The target is a forkhead-associated (FHA) domain from Gammaproteobacteria. The site considered here consists mostly of loops, flanked by short stretches of strand.

Target sequence: MPMLAQLIDDVVANKFLLEKREIVIGRHPNCDIQINDIAVSGKHALIEVEQNQYMEGVLDVFISDNGSTNGTFVNDEKVSGRRRLNNNDVVRVAWNAFTFIDGAESTLEKTAYTLDE

Starting design, a helical minibinder of 92 residues: SMSERQFEQMEDYQDAIEDFLDDHLDELEENGGDPEELRLALELMALLAELRRRNNQYRRNPNARTYRRFKRALRRFMRISRRLVEAMNRRQ

A model of the two together, with the target as the first chain:
Amino acid sequence: MPMLAQLIDDVVANKFLLEKREIVIGRHPNCDIQINDIAVSGKHALIEVEQNQYMEGVLDVFISDNGSTNGTFVNDEKVSGRRRLNNNDVVRVAWNAFTFIDGAESTLEKTAYTLDE
Amino acid sequence: SMSERQFEQMEDYQDAIEDFLDDHLDELEENGGDPEELRLALELMALLAELRRRNNQYRRNPNARTYRRFKRALRRFMRISRRLVEAMNRRQ
């Protein structure tokens, strides 16, 4: 299951499972990931979760900025258009940081253990 | 520690916050807004000025002391920012 782990003072404070096909990040109380920060736009960014066309059970996760005032950043690069998230990417919304965990790495680790047996 | 790109992003963040607060203060004054929102917005203007000073000090002389002062200012600002957003959302 893909998720965003929110960092506060370099410590994981919250975990948000990406269980919907579309997840809105923003300041408004109706957002799926709601951030209490005035520098975050009402509907700041959009996450889209899609089935991978080639690997059953694998999800692709994309992020786009929804015209926010302060921008959306992945690994310190401003997002323009639709950007694919990779495991351990750091998403920043204003000055709020999240680590993306794609969940697929545990599947690869299990396969590696099986081959070593 | 922060890269030069991160310092520039922090400055852009501060500029956007100032614009938001100026507009929000104008709206509250024009519409007879909630006194707590007004107080919190004014407090955030003061905390933003402090945050700018500490960010500039840290950028100019990056060390443990300037980093701690910057982080403290950021935590204070974020705490009051959270309270303002909560107050704004209660109006809805």

Target Ile38 and Trp95 offer hydrophobic side chains among polar neighbours such as Asn36, Asp37, Asp76 and Arg92, and the binder meets them with its first and third helices. All structures and binding outcomes here are computed estimates, untested by experiment. Each trial alters the baseline, meaning the best design so far, and every substitution is in the binder.

The first trial combines Leu84→Asn and Asn89→Arg in helix 3, where the original residues rest against target Ile38 and Pro29, respectively. The model suggests that the pair leaves affinity far lower than before. No reliable bound arrangement emerges. Putting a polar amide beside Ile38 plausibly sacrifices hydrophobic contact, although the arginine may share the blame.

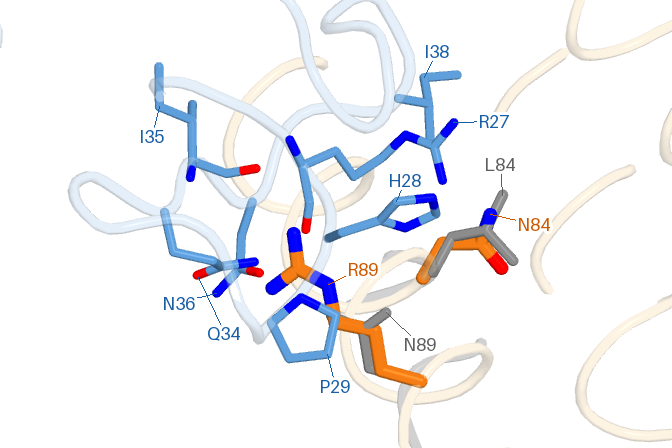
Leu84→Asn and Asn89→Arg overlaid on the baseline pose near target Pro29 and Ile38, with old side chains gray, new ones orange and target residues blue. Dashes in these pictures mark polar contacts in a single prediction; some don't hold up in repeat predictions, and the text doesn't count them.

Trial 2 makes Gln9→Asn in helix 1 and Glu86→Phe in helix 3. The glutamine lies against target Phe73 and hydrogen-bonds to Arg92, while the glutamate grazes target Asn36. Predicted recognition of the target is poorer, and the variant cannot be placed with confidence. The shorter amide may fall short of Arg92, or the phenyl ring may suit its polar surroundings badly.

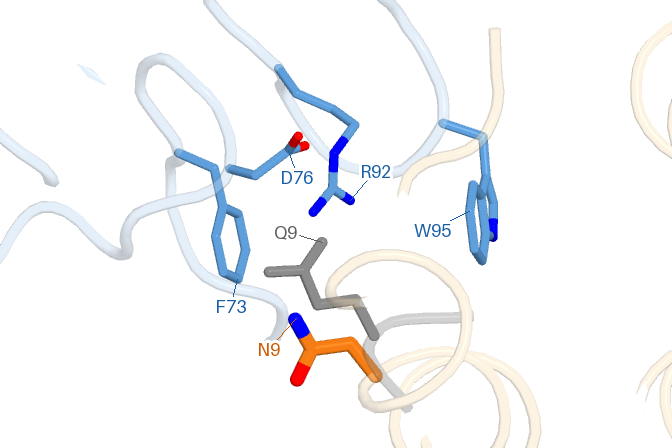
Gln9→Asn beside target Phe73, Asp76, Arg92 and Trp95.

Trial 3 introduces Val85→Glu and Asn89→Val in helix 3. Val85 nestles among target Arg27, Asn36, Asp37 and Ile38, and Asn89 touches target Pro29. Versus the baseline, this variant is probably much the weaker binder. Its contacts are uncertain, but a carboxylate at position 85 could be both stripped of water and repelled by Asp37.

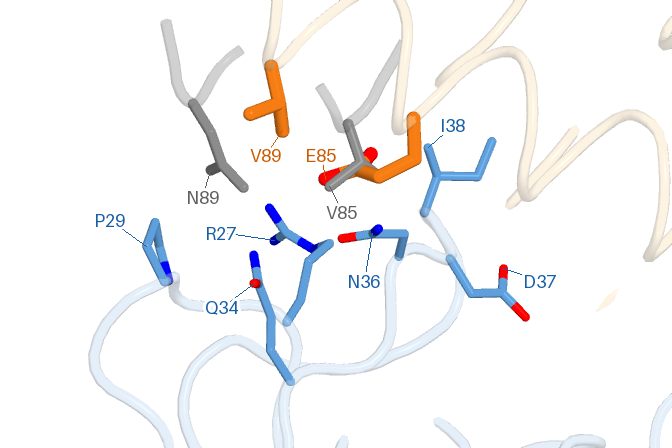
Val85→Glu and Asn89→Val with target Arg27, Pro29, Asp37 and Ile38.

Trial 4 pairs Val85→Glu, at that same target loop, with Gln9→Phe, replacing the hydrogen-bond partner of target Arg92. Modelled affinity falls far below the baseline, again without a dependable structure. The glutamate common to trials 3 and 4 is the natural suspect, though neither tests it alone.

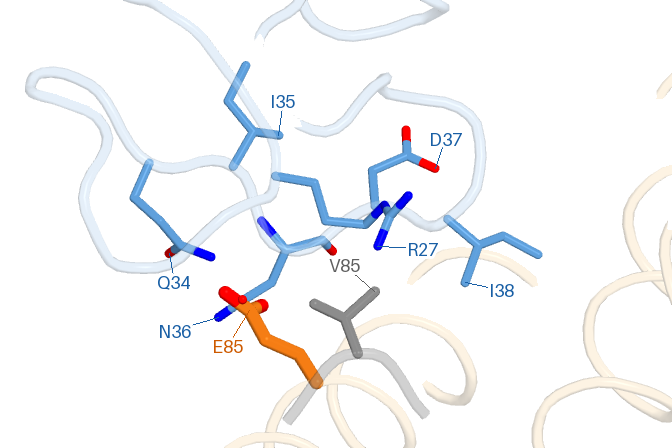
Val85→Glu superimposed on the baseline pose, among target Arg27, Asn36, Asp37 and Ile38.

In trial 5, Val85→Ile enlarges the side chain beside target Asp37 and Ile38, and Asn89→Asp puts a charge beside target Pro29. Recognition is predicted to be much poorer, and the binding geometry is unresolved. The valine's niche may be too tight for another carbon, or the aspartate may be costly to bury.

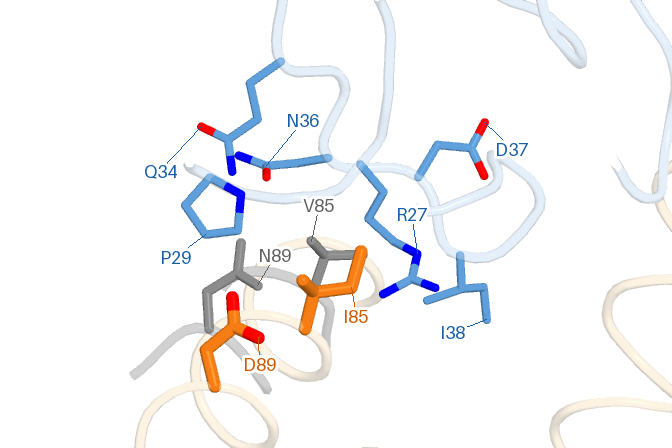
Val85→Ile and Asn89→Asp near target Pro29, Asn36, Asp37 and Ile38.

Trial 6 makes Ser81→Ile and Met88→Val, also in helix 3. The serine hydrogen-bonds to the backbone of target Ile38, whereas the methionine only brushes target Arg27. The variant probably binds far more weakly than the baseline and has no trustworthy placement. Isoleucine cannot replace the hydroxyl's bond, and its branched bulk may hold the helix away from the loop.

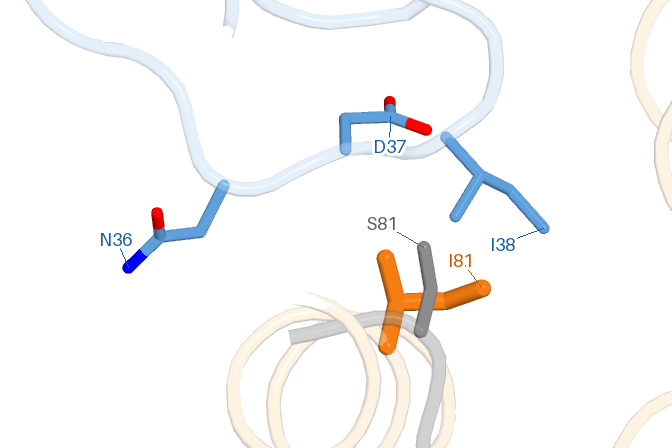
Ser81→Ile against target Asn36, Asp37 and Ile38.

Trial 7 joins Asn55→Thr, at a helix 2 position without lasting target contact, to Arg82→Ala in helix 3, where the arginine leans on target Asn36. The model suggests higher affinity, and both substitutions enter the baseline. Ala82 still meets Asn36, and Thr55 makes no regular contact. The long, flexible arginine appears dispensable, but the contacts do not explain the gain.

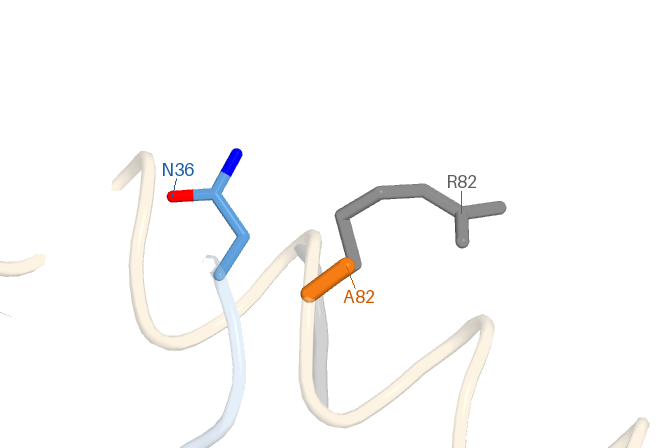
Arg82→Ala next to target Asn36.

Trial 8 combines Met45→Gln, in helix 2 and off the interface, with Glu86→Arg, whose glutamate hydrogen-bonds to target Asn36 in the current baseline. Predicted recognition is better, and both are carried forward. Arg86 merely skims Asn36, and Gln45 finds no steady partner. A more positive charge near target Asp37, or an effect within the binder, might outweigh the lost bond.

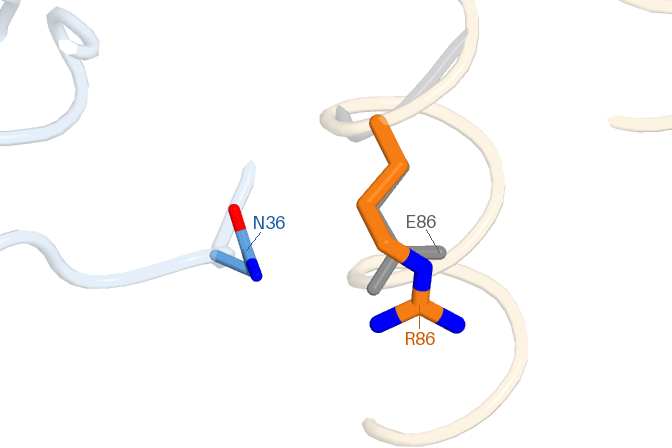
Glu86→Arg alongside target Asn36.

Trial 9 makes Ala16→Gly in helix 1, at a faint contact with target Asn70, and Arg75→His in helix 3, at a salt bridge with target Asp9. The variant is probably as good a binder as the baseline, which is retained. Both new residues touch those partners lightly, and binder Tyr13 gains a hydrogen bond to target Asp37. Either the salt bridge contributes little or its loss is compensated.

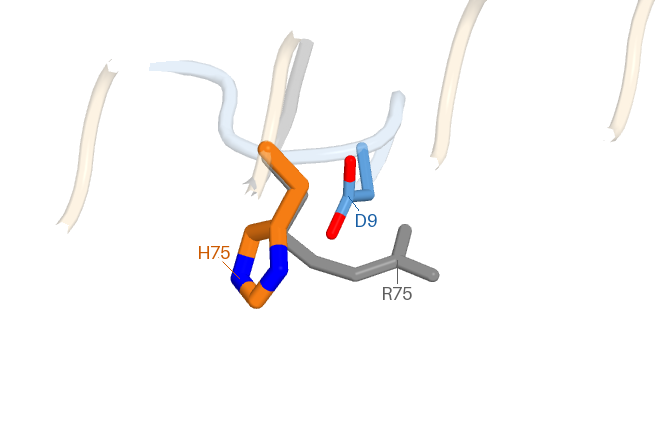
Arg75→His with target Asp9.

Trial 10 brings Ile17→Ala, where helix 1 presses on target Ala39, and Ala46→Arg, at a helix 2 position with no regular partner. Computed affinity rises, making this the new baseline. Ala17 now meets target Ile38, while Arg46 stays off the interface. Binder Tyr13 gains packing and a hydrogen bond with target Asp37, plus a backbone hydrogen bond to Asn70, although binder Lys71 loses a salt bridge to target Asp9. The smaller residue may let helix 1 settle more closely, but its effect cannot be separated from that of Arg46.

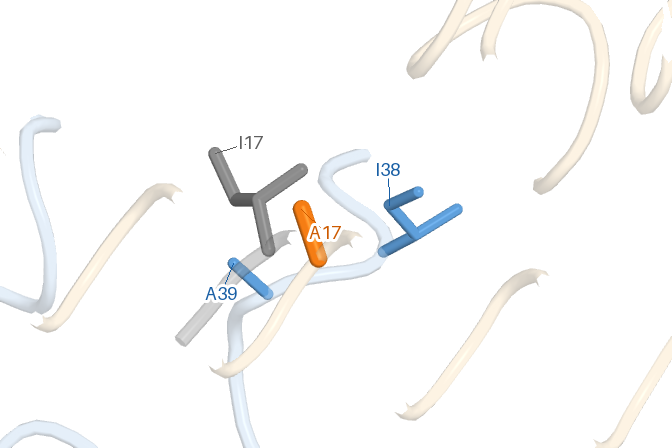
Ile17→Ala beside target Ile38 and Ala39.

Trial 11 makes Tyr13→Asp and Ala16→Pro in helix 1. Besides forming its hydrogen bonds, the tyrosine lies against target Asp37, Ala39, Ala94 and Trp95; the alanine skirts target Ala39, Thr69 and Asn70. Modelled recognition is much poorer. Asp13 keeps only packing against Asn70 and Trp95, Pro16 meets Asn70, and binder Gln9 loses its bond to target Arg92. A carboxylate near Asp37 and a proline that disrupts helical hydrogen bonding are both likely liabilities.

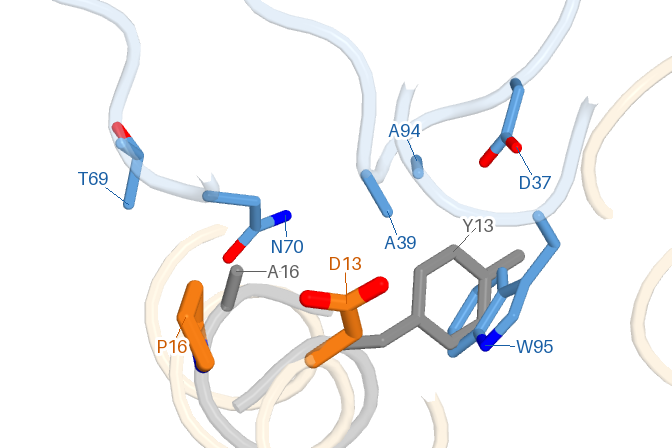
Tyr13→Asp and Ala16→Pro among target Asp37, Ala39, Asn70 and Trp95.

Trial 12 introduces Arg5→Tyr and Gln6→Arg early in helix 1. Both original residues hydrogen-bond to target Asp76, the arginine to its backbone. The variant is probably an equally good binder, and the baseline stands. Tyr5 makes only glancing contacts, while Arg6 forms a salt bridge with Asp76 and reaches target Trp95. Repulsion from nearby target Arg92 and the lost backbone bond may cancel those gains.

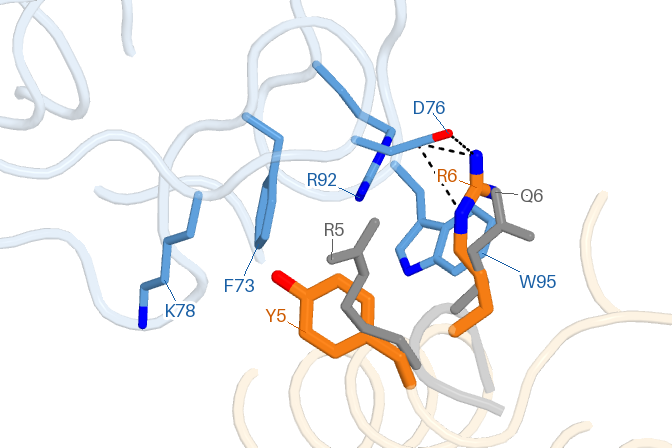
Arg5→Tyr and Gln6→Arg near target Phe73, Asp76, Arg92 and Trp95.

Trial 13 couples Met2→Ser, in the binder's opening loop against target Trp95, with Ala17→Lys, against target Ile38. The model suggests far lower affinity and yields no convincing complex. A long, charged lysine probably fits badly where isoleucine and alanine are accommodated, and serine may also leave Trp95 less covered.

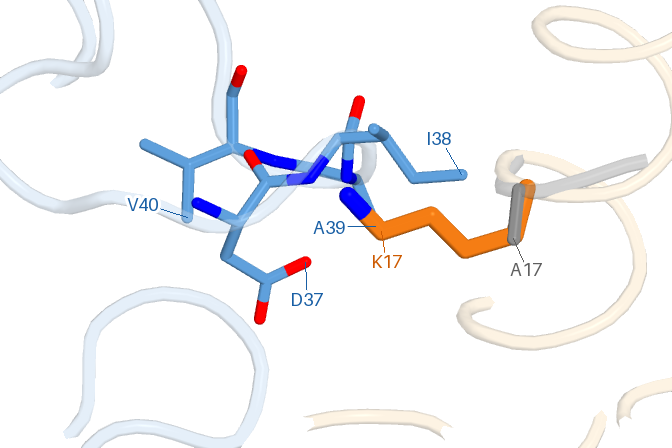
Ala17→Lys laid onto the baseline pose beside target Asp37, Ile38, Ala39 and Val40.

Trial 14 makes Gln9→Arg and Val85→Ala. The glutamine now touches target Trp95 as well as Phe73 and Arg92, and the valine occupies its niche beside target Ile38. Predicted recognition is poorer. Arg9 keeps Phe73 but trades the hydrogen bond for a like-charge approach to Arg92, while Ala85 loses target Arg27 and Ile38. Binder Ala17 also parts from Ile38, suggesting a looser grip on that loop.

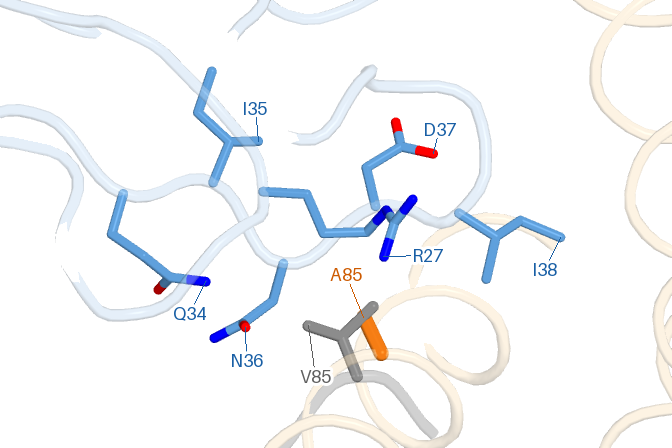
Val85→Ala with target Arg27, Asn36, Asp37 and Ile38.

Trial 15 enlarges residues that flank target Ile38, through Leu21→Phe in helix 1 and Phe77→Tyr in helix 3. Versus the baseline, this is probably a far weaker binder. Phe21 maintains the contact, but Tyr77 scarcely does. Binder Leu44 now reaches Ile38, while binder Phe20 leaves target Arg27 and Tyr13 loses its backbone bond to target Asn70. Extra bulk and a hydroxyl may distort a closely fitted hydrophobic pocket.

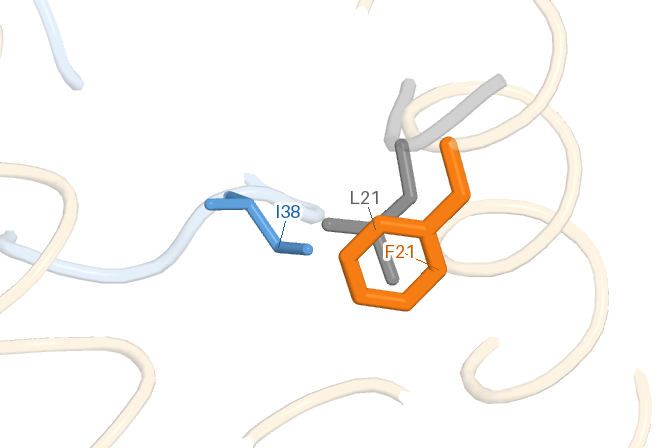
Leu21→Phe next to target Ile38.

Trial 16 alters marginal contacts with Ala16→Gln, near target Ala39, Thr69 and Asn70, and Met78→His, on helix 3 near target Asp37, Trp95 and Asn96. Modelled affinity is lower than before. Gln16 presses on Thr69 and Asn70, His78 remains peripheral, and binder Lys71 regains its salt bridge. However, binder Tyr13 loses its Asn70 bond and Ala17 leaves target Ile38, as though the glutamine props helix 1 away.

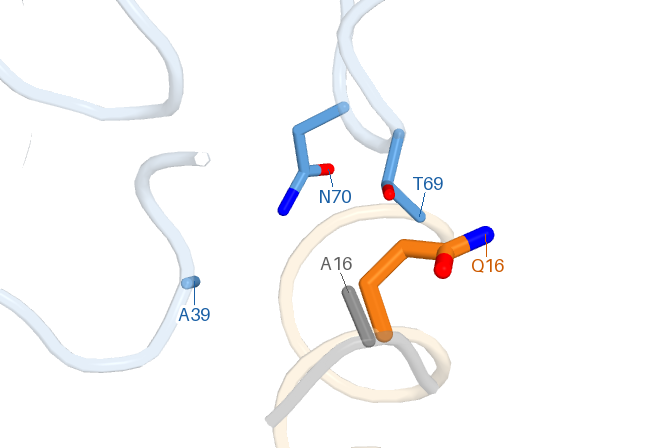
Ala16→Gln beside target Ala39, Thr69 and Asn70.

Trial 17 combines Arg5→Leu, at the hydrogen bond to the target Asp76 backbone, with Val85→Ala, at the target's Ile38 loop. Recognition is expected to be poorer. Leu5 hardly reaches Asp76, and binder residues 17, 77 and 85 all lose Ile38. New hydrogen bonds, from binder Ser81 to target Asp37 and from binder Asn89 to the target Arg27 backbone, apparently do not compensate. Both Ala85 variants thus suggest that alanine underfills this niche, though neither isolates it.

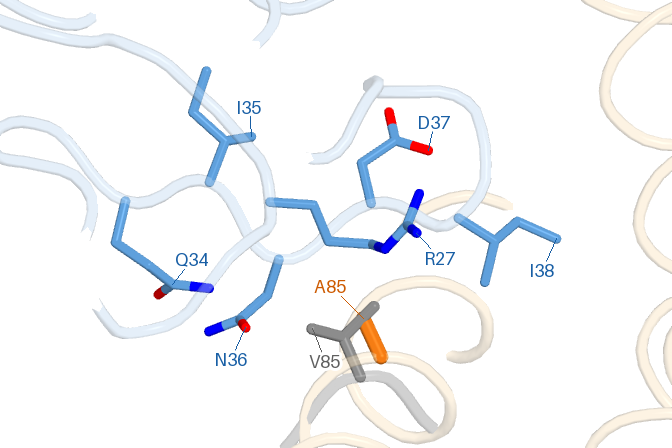
Val85→Ala amid target Arg27, Gln34, Ile35, Asn36, Asp37 and Ile38.

Trial 18 makes Gln9→Arg and Tyr13→Asn, replacing residues that share target Trp95 and bond to target Arg92 and Asp37, respectively. The variant probably binds about as well as the baseline and is not adopted. Arg9 forms a salt bridge with target Asp76 while lying close to Arg92. Asn13 hydrogen-bonds to target Asn70 and the Ala94 backbone and still touches Trp95. A neutral amide may therefore stand in for the ring, at least alongside Arg9.

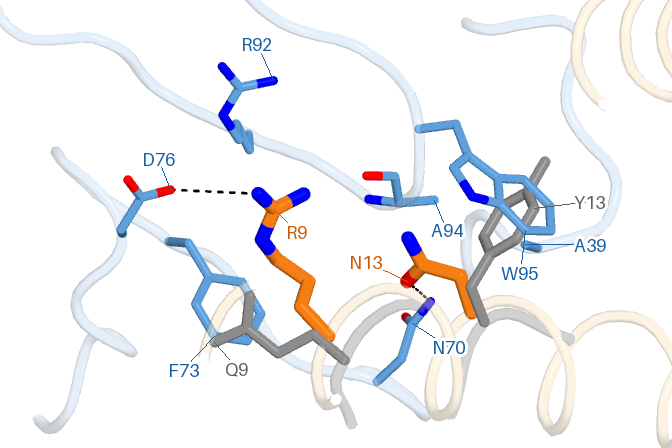
Gln9→Arg and Tyr13→Asn with target Asn70, Asp76, Arg92, Ala94 and Trp95.

The best design overall is the baseline established in trial 10, carrying Ile17→Ala, Met45→Gln, Ala46→Arg, Asn55→Thr, Arg82→Ala and Glu86→Arg. Its interface is modelled with confidence, and it is predicted to bind far better than the starting design.

Final sequence: SMSERQFEQMEDYQDAAEDFLDDHLDELEENGGDPEELRLALELQRLLAELRRRTNQYRRNPNARTYRRFKRALRRFMRISARLVRAMNRRQ

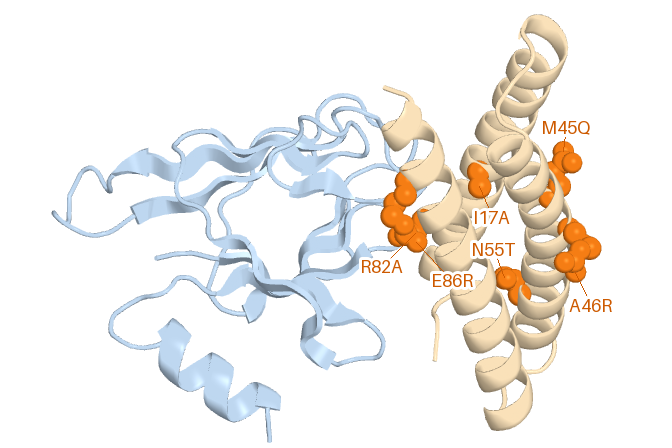
The whole final complex, with the target pale blue, the binder pale orange and side chains that differ from the start as orange spheres.

The predictions favor a binder that encloses target Ile38 in a snug nonpolar pocket, here built from Ala17, Phe20, Leu21, Phe77, Leu84 and Val85, with Ser81 bonding to the target backbone. Size appears to matter alongside hydrophobicity: the preferred designs have small residues at binder positions 16 and 17, valine at 85, and Asn89 against target Pro29. Around target Trp95, they supply cover from Met2 and Met10, with hydrogen bonds from positions 5, 6, 9 and 13 to the surrounding polar groups. This second patch seems more forgiving, provided that replacements find polar partners of their own.

Because the substitutions come in pairs, individual prohibitions remain inferences. Even so, the predictions favor avoiding acids at binder positions 13 and 85, proline or a long side chain at 16, lysine at 17, loss of the hydroxyl at 81, and added bulk or polarity in the pocket around target Ile38.